The starting design is a 93-residue minibinder that rests its first and third helices against an archaeal methylated-DNA–protein-cysteine methyltransferase, a DNA repair protein. All structures and binding effects described here are model predictions, and experiments might show otherwise.

Target sequence: MISLKEKINSSLKSLPKGKLTTYKSLAKKFDSHPRAVARILATNRDKSVPCYKVIRSDGKLGGYNKLLGKSKEQLIKEDRTS

Starting binder sequence: NNEGLKDEISSKDLEDFVDFVFDEFDRGLKKFPPKSMSDFERINAQVSKNAHKYIRRLIREKGYSDKVLAYLEHGLGVVSLYAGDEVSDLLNQ

Backbone model:
């Protein structure tokens, strides 16, 4: 059985380089609620899951910009140019 | 003086912190329903202040090193992003 956490993590790891998503898109994809998706991402301790790729629906990065030692802007830029 | 400090936050402690942040946003938004994103940012600032107080207490009480700050700041940022998205949607209905 694949948990919602594993489904979300796999989906984020599968995003093409330079692609971003939202909590609503992930929630819709897995028939879940954005709040549940947010809790899973907020409690993530696995640096290989690109949580920084989840942004606000209006395109803003939101919240604190520092994520695991780098800003979200830096992480997104590095992904696009890798 | 810092020898023996824990570099990794437990799942339980991170989950409890994240749930605290969710509760802080729920309380703030209920008490002061925002009419603009500027109103939300004031709520966000108060939540951040309370979250950093929690972080300092948690690190001190559990013997965590400053390395766990990245996980806690990440958690705070994700919940803030979610809450801002929810408020933005409500304001645009």
């Amino acid at each position: 059985m694949i948990s919602l956490k594993e489904k979300i993590n796999s989906s984020l790891k599968s995003l093409p380089k330079g692609k971003l998503t939202t909590y609503k898109s992930l929630a819709k994809k897995f028939d879940s609620h954005p709040r549940a998706v947010a809790r899973i991402l907020a409690t993530n301790r696995d640096k290989s899951v690109p949580c920084y790729k989840v942004i606000r629906s209006d395109g803003k990065l939101g919240g604190y910009n520092k994520l695991l030692g780098k800003s979200k802007e830096q992480l997104i830029k590095e992904d696009r140019t890798s | 003086n810092n020898e023996g400090l824990k570099d990794e936050i437990s799942s339980k402690d991170l989950e409890d912190f994240v749930d605290f942040v969710f509760d802080e946003f729920d309380r703030g938004l209920k008490k002061f329903p925002p009419k603009s994103m500027s109103d939300f940012e004031r709520i966000n600032a108060q939540v951040s202040k309370n979250a950093h107080k929690y972080i300092r207490r948690l690190i001190r009480e559990k013997g965590y090193s400053d390395k766990v700050l990245a996980y806690l700041e990440h958690g705070l940022g994700v919940v803030s992003l979610y809450a801002g998205d929810e408020v933005s949607d409500l304001l645009n209905q």

On the binder's first helix, Leu14, Val18 and Phe22 cover the target surface around Ala38, Ala42 and Thr43, while Asp19 and Asp26 form salt bridges with target Arg39 and Arg35. On its third helix, His74 hydrogen-bonds to the backbone of target Leu41, and binder Val78, Leu81 and Tyr82 gather around target Tyr23. Further along, binder Asp85 and Asp89 meet target Ser57 and Lys24. Each design is made from, and compared with, the best so far, termed the incumbent.

## Design 1: Leu81→Phe and Ser88→Glu

The main point about Leu81→Phe with Ser88→Glu is that the pair leaves the predicted interaction essentially unchanged. Phe81 keeps the leucine's contacts and adds target Leu61. Glu88 forms a salt bridge with target Arg56 but approaches the like charge of target Asp58, so gains and costs may cancel. The starting design remains the incumbent.

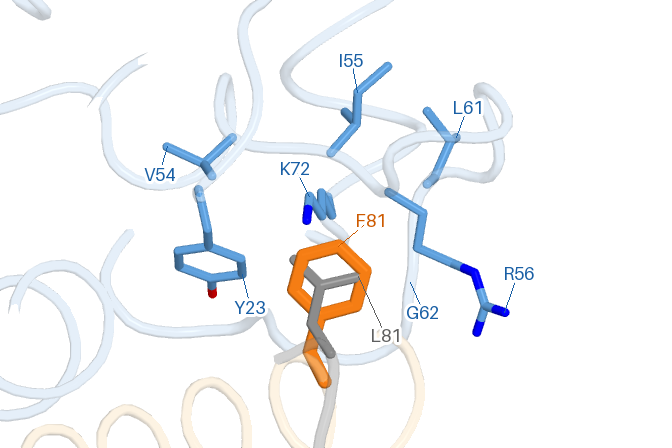
Leu81→Phe near target Tyr23, Arg56 and Leu61, with the old side chain gray, the new one orange and target residues blue. The close-ups each come from a single predicted structure, whose polar contacts are dashed; the text goes by what most predictions agree on, which may be fewer bonds.

## Design 2: Tyr71→Asn

Introducing Tyr71→Asn keeps the binder's predicted affinity about level. The tyrosine lies against target Arg45, whereas the shorter asparagine only grazes it, suggesting that this packing contributes little. The substitution is not retained.

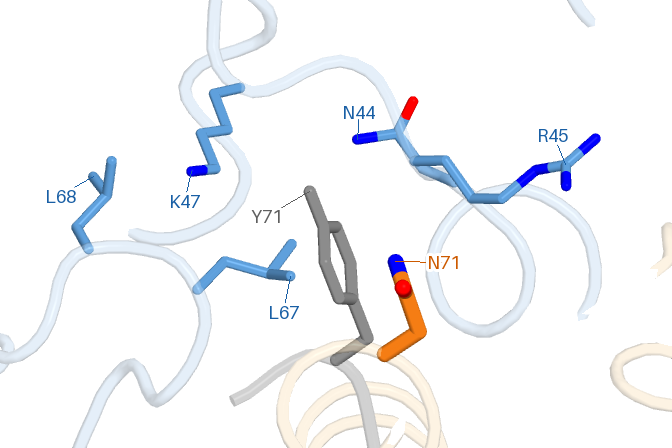
Tyr71→Asn beside target Asn44, Arg45 and Leu67.

## Design 3: Phe22→Pro

The Phe22→Pro form is predicted to grip the target far less tightly and is discarded. Phe22 spreads across target Arg35, Ala38 and Arg39, but the proline variant cannot be placed reliably. Proline removes the aromatic surface and lacks the amide hydrogen a helix needs, so both packing and helix shape probably suffer.

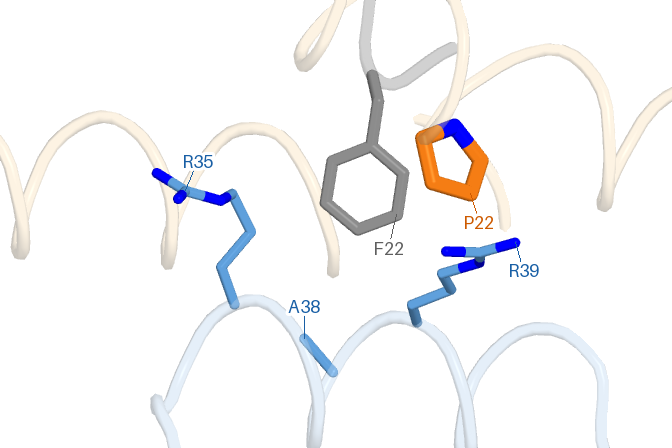
Phe22→Pro with target Arg35, Ala38 and Arg39.

## Design 4: His74→Glu and Leu81→Tyr

Carrying His74→Glu and Leu81→Tyr, the binder is expected to bind worse than the incumbent. Glu74 still touches target Leu67 but loses the histidine's hydrogen bond to target Leu41 and its packing against Ala42 and Cys51. Tyr81 gains contacts, including hydrogen bonds to the target backbone at Arg56 and Lys60. Losing the histidine seems the likelier cause, although the two changes are not separated. Neither is kept.

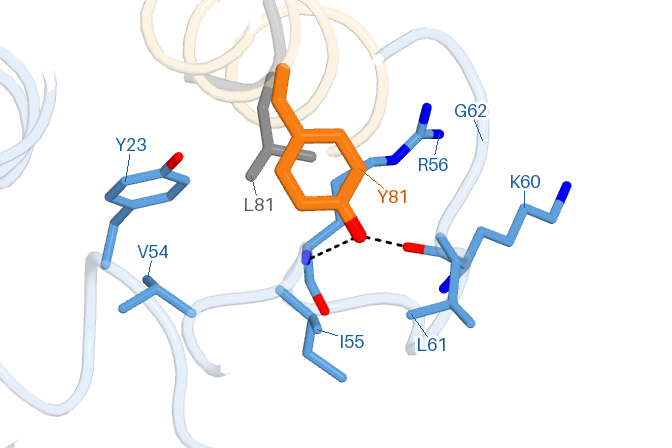
Leu81→Tyr among target Tyr23, Arg56 and Lys60.

## Design 5: Glu15→Phe and Ser48→Ala

With Glu15→Phe and Ser48→Ala in place, the target is engaged in the model about as well as by the incumbent, which stays. Phe15 rests on target Thr43 just as the glutamate does, finding no new partner for its ring. Binder position 48, on the second helix, has no stable target contact in either form.

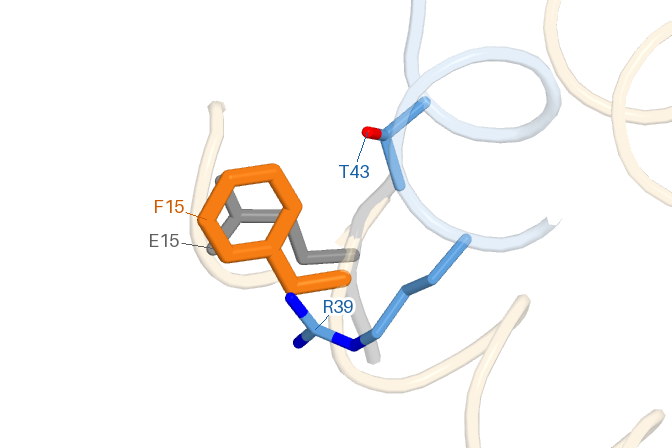
Glu15→Phe near target Arg39 and Thr43.

## Design 6: Glu73→Arg and Tyr82→Glu

For Glu73→Arg with Tyr82→Glu, the computed verdict is neutral, and neither is adopted. Arg73 merely brushes target Tyr64, and Glu82 preserves the tyrosine's contacts with target Tyr23, Pro34, Arg35 and Ala38. A new salt bridge from binder Glu86 to target Arg35 may offset hydrogen bonding lost at target Tyr23 and Ser57.

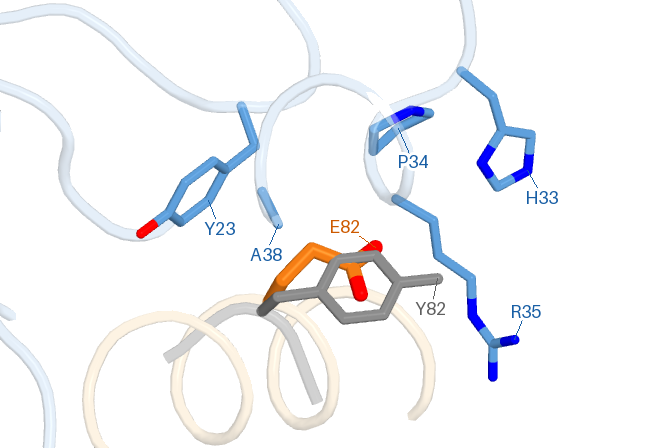
Tyr82→Glu beside target Tyr23, Pro34 and Arg35.

## Design 7: Asp85→Gln

What matters about Asp85→Gln is that it leaves the predicted interaction much as it is. Glutamine maintains the aspartate's hydrogen bonding to target Ser57 and also reaches target Lys24, so a negative charge appears unnecessary here. The incumbent stands.

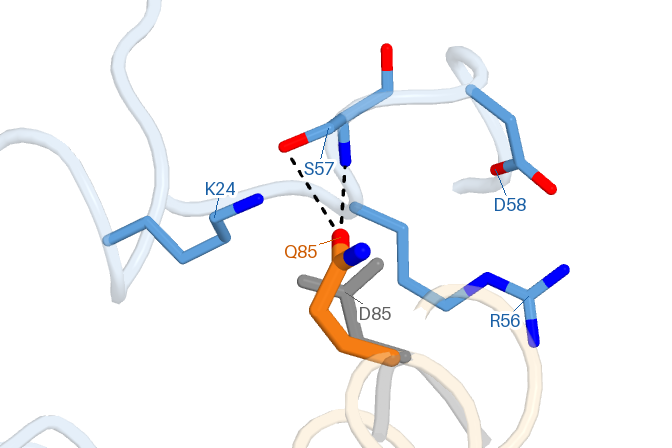
Asp85→Gln with target Lys24, Arg56 and Ser57.

## Design 8: Ser48→Ala and Tyr71→Glu

Introducing Ser48→Ala and Tyr71→Glu roughly preserves the computed affinity. Ala48 stays out of the interface, while Glu71 adds a salt bridge to the existing packing against target Arg45. Such a pairing may repay little more than the cost of taking water from both charges. Neither substitution goes forward.

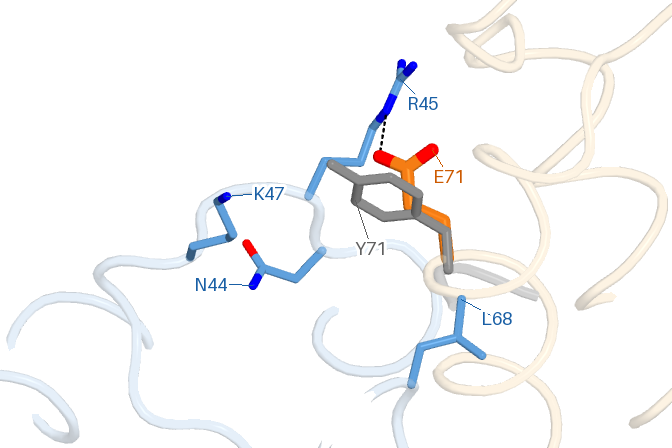
Tyr71→Glu near target Asn44, Arg45 and Lys47.

## Design 9: Glu15→Lys and Gly77→Glu

The form with Glu15→Lys and Gly77→Glu is modelled as gripping about as tightly as the incumbent and is not kept. Glu77 hydrogen-bonds to the backbone of target Gly63, which the glycine scarcely reaches. In possible compensation, Lys15 draws away from target Thr43 and binder Leu81 loses contact with target Ile55.

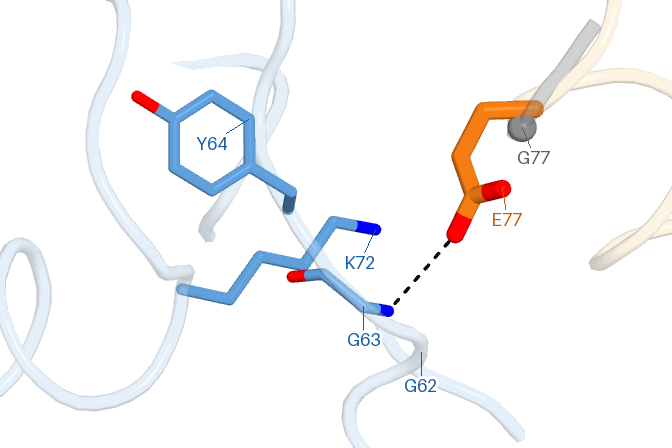
Gly77→Glu beside target Gly62, Gly63 and Tyr64.

## Design 10: Ile9→Glu

Carrying Ile9→Glu, the binder is predicted to bind like the incumbent, which it does not replace. This loop position loses its backbone hydrogen bond to target Arg45, and binder Ser11 also lets go. Binder Asp7 and Ser10 take up the arginine instead, suggesting that the loop has interchangeable ways of holding it.

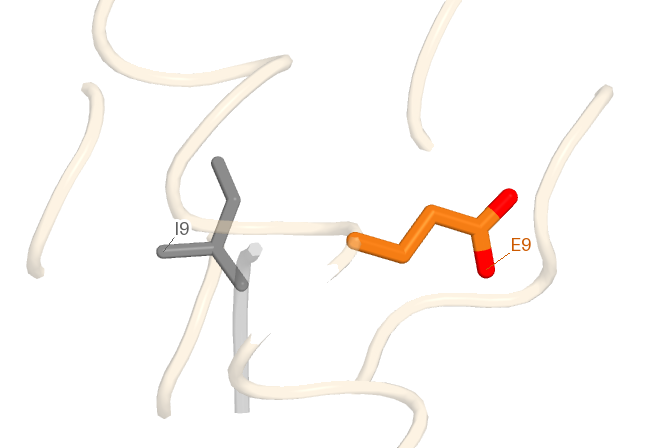
Ile9→Glu, with the old binder superimposed on the new pose and no target residue near enough to draw.

## Design 11: Glu15→Gly and Glu73→Asp

With Glu15→Gly and Glu73→Asp in place, predicted engagement of the target is comparable to the incumbent's. Glycine gives up most of the contact with target Thr43, while Asp73 settles against target Lys66 where the glutamate has no lasting partner. Binder position 15 again looks permissive, and the starting design is still the incumbent.

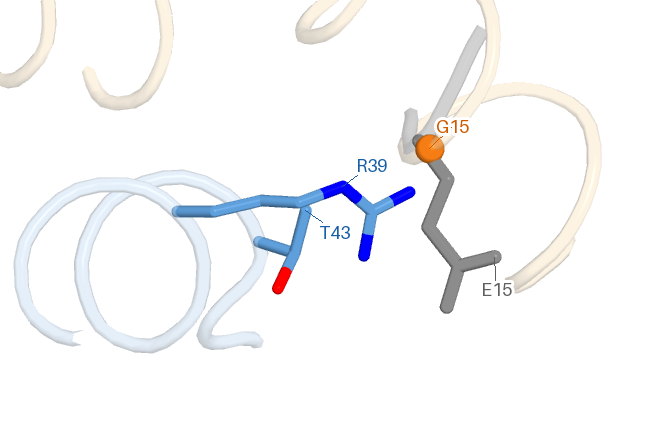
Glu15→Gly near target Arg39 and Thr43.

## Design 12: Leu81→Gln and Leu90→Arg

For Leu81→Gln with Leu90→Arg, the computed verdict is beneficial, and both pass into a new incumbent. Like leucine, Gln81 lies against target Tyr23 and Arg56, but it also hydrogen-bonds to that tyrosine and to the target backbone at Val54 and Leu61. Its amide plausibly satisfies polar loop groups that a hydrocarbon can only cover. Binder position 90 has no consistent target contact before or after, so the contacts point to Gln81, though no design isolates its effect.

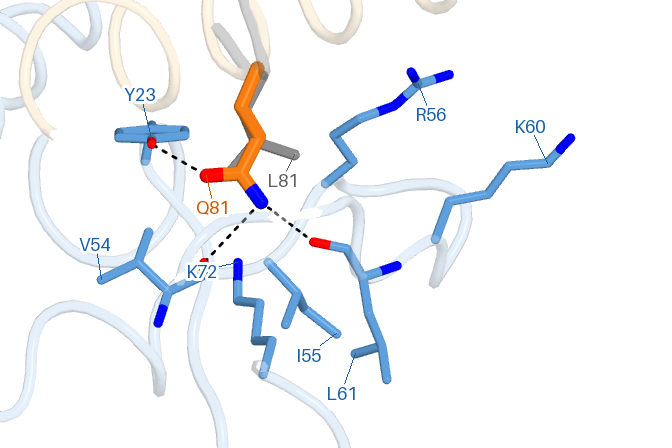
Leu81→Gln among target Tyr23, Val54, Arg56 and Leu61.

## Design 13: Glu41→Val and His74→Met

The central finding for Glu41→Val with His74→Met is that the pair weakens the predicted interaction, so it is dropped. Binder position 41 remains outside the interface. Met74 exchanges the histidine's hydrogen bond and packing for contact with target Asn44, and binder Gln81 loses its bond to target Leu61. Together with design 4, this suggests that the site prefers histidine's polar ring, although both tests include another substitution.

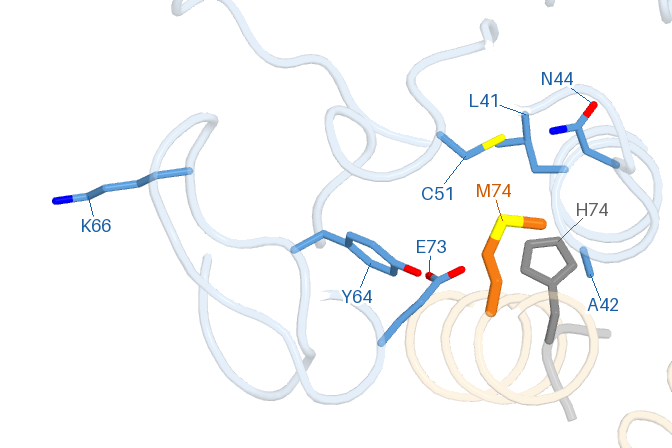
His74→Met with target Leu41, Ala42, Asn44 and Cys51.

## Design 14: Ile9→Met and Phe22→Trp

Introducing Ile9→Met and Phe22→Trp lowers the predicted affinity, and neither is retained. Met9 keeps the backbone bond to target Arg45, and Trp22 covers target Arg35, Ala38 and Arg39 as phenylalanine does, so the contacts do not explain the loss. Since binder position 9 tolerates glutamate, a poorer fit of the larger ring is a reasonable but unconfirmed reading.

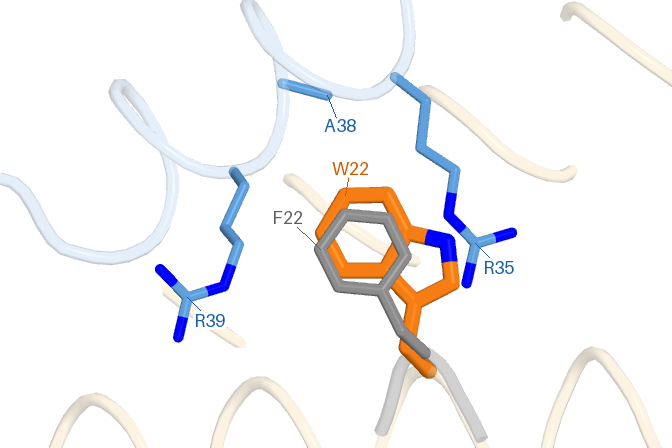
Phe22→Trp against target Arg35, Ala38 and Arg39.

## Design 15: Gly75→Ala

The Gly75→Ala form is expected to hold the target about as tightly as the incumbent. The added methyl turns a glancing contact with target Ala42 into packing, while binder Glu15 slips off target Thr43. There appears to be room for alanine but little reward, and glycine stays.

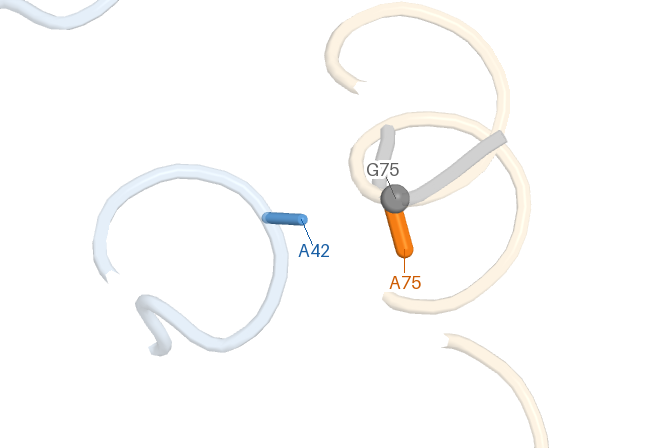
Gly75→Ala next to target Ala42.

## Design 16: Tyr71→Leu and Tyr82→Glu

Carrying Tyr71→Leu and Tyr82→Glu, the binder is computed to bind much like the incumbent, which is retained. Leu71 keeps target Arg45 but not Leu67, and Glu82 again preserves the tyrosine's contacts. Salt bridges from binder Glu73 and Glu86 to target Lys66 and Arg35 may balance packing lost at target Ala42 and Thr43.

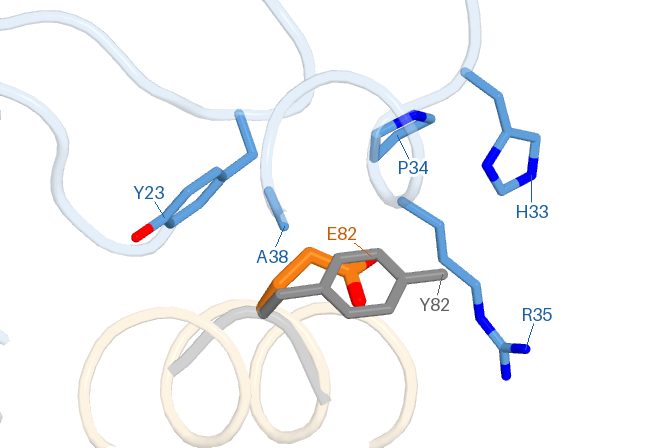
Tyr82→Glu near target Tyr23, Pro34, Arg35 and Ala38.

## Design 17: Val78→Ala

With Val78→Ala in place, the target is predicted to be engaged better than by the incumbent, and the substitution is carried forward. Valine touches target Tyr23, Ala38, Leu41 and Ala42, whereas alanine lies against Ala42 alone and hydrogen-bonds through its backbone to Tyr23. Binder Gln81 and Asp85 lose some hydrogen bonding but gain, respectively, contact with target Gly62 and a salt bridge with target Arg56. The smaller side chain may let the third helix seat more comfortably.

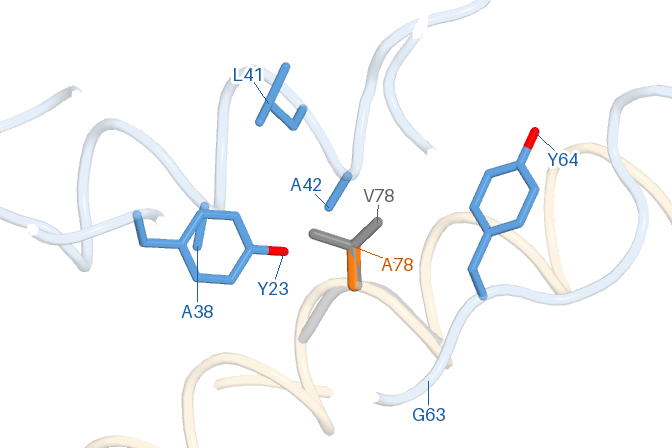
Val78→Ala among target Tyr23, Ala38, Leu41 and Ala42.

## Design 18: Val18→Leu and Asp85→Tyr

For Val18→Leu with Asp85→Tyr, the computed verdict is strongly detrimental, and both are rejected. Leu18 keeps target Ala42 but loses Thr43. Tyr85 lies against target Tyr23, Arg56 and Ser57 without the aspartate's salt bridge or hydrogen bond. New polar contacts to target Arg39 and Arg56 form elsewhere but evidently do not compensate. Added bulk at either position, or the lost polar bonds, could be responsible.

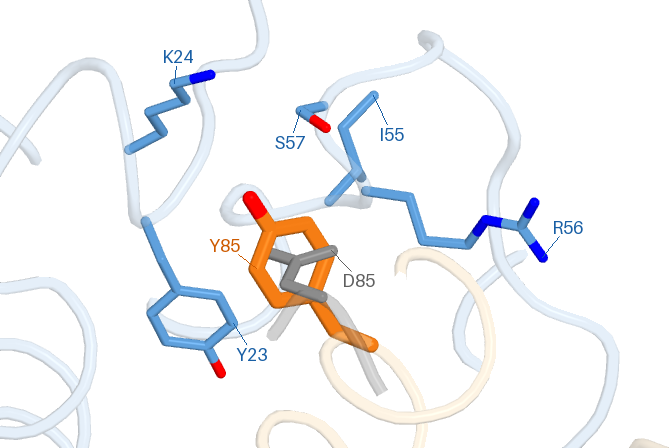
Asp85→Tyr beside target Tyr23, Arg56 and Ser57.

## The resulting interface

The best design overall is design 17, which carries Val78→Ala, Leu81→Gln and Leu90→Arg. It is predicted to bind far better than the starting design, and its interface is modelled with confidence.

Final binder sequence: NNEGLKDEISSKDLEDFVDFVFDEFDRGLKKFPPKSMSDFERINAQVSKNAHKYIRRLIREKGYSDKVLAYLEHGLGAVSQYAGDEVSDRLNQ

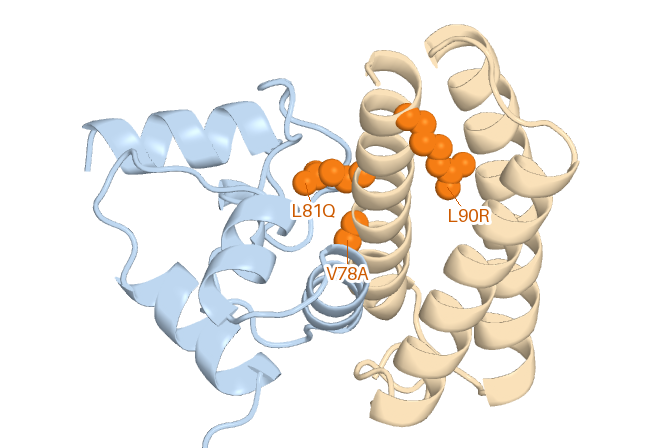
The final complex, with the target pale blue, the binder pale orange and side chains that differ from the start shown as orange spheres.

The predictions favor a third helix that offers polar groups to the target's backbone. This means histidine at binder position 74, bonded to target Leu41, and a small alanine at position 78. Glutamine is favored at binder position 81, where in the final model it hydrogen-bonds to target Lys72 and the backbone of Val54 and Gly63, although its benefit is seen only alongside binder Arg90. Binder position 85 suits a side chain that can hydrogen-bond to target Ser57, either aspartate or, in the starting background, glutamine.

On the binder's first helix, the predictions favor keeping Phe22 and Val18 over target Ala38 and Ala42. Binder Asp19, Asp26 and Asp89 still pair with the target's basic residues, though their importance is untested. Binder positions 9, 15, 71 and 82 accept quite different side chains, and extra salt bridges alone bring no evident predicted gain. The clearest change to avoid is proline at position 22. On the evidence of paired substitutions, the predictions also disfavor replacing His74, enlarging Phe22 to tryptophan, and combining bulkier side chains at positions 18 and 85.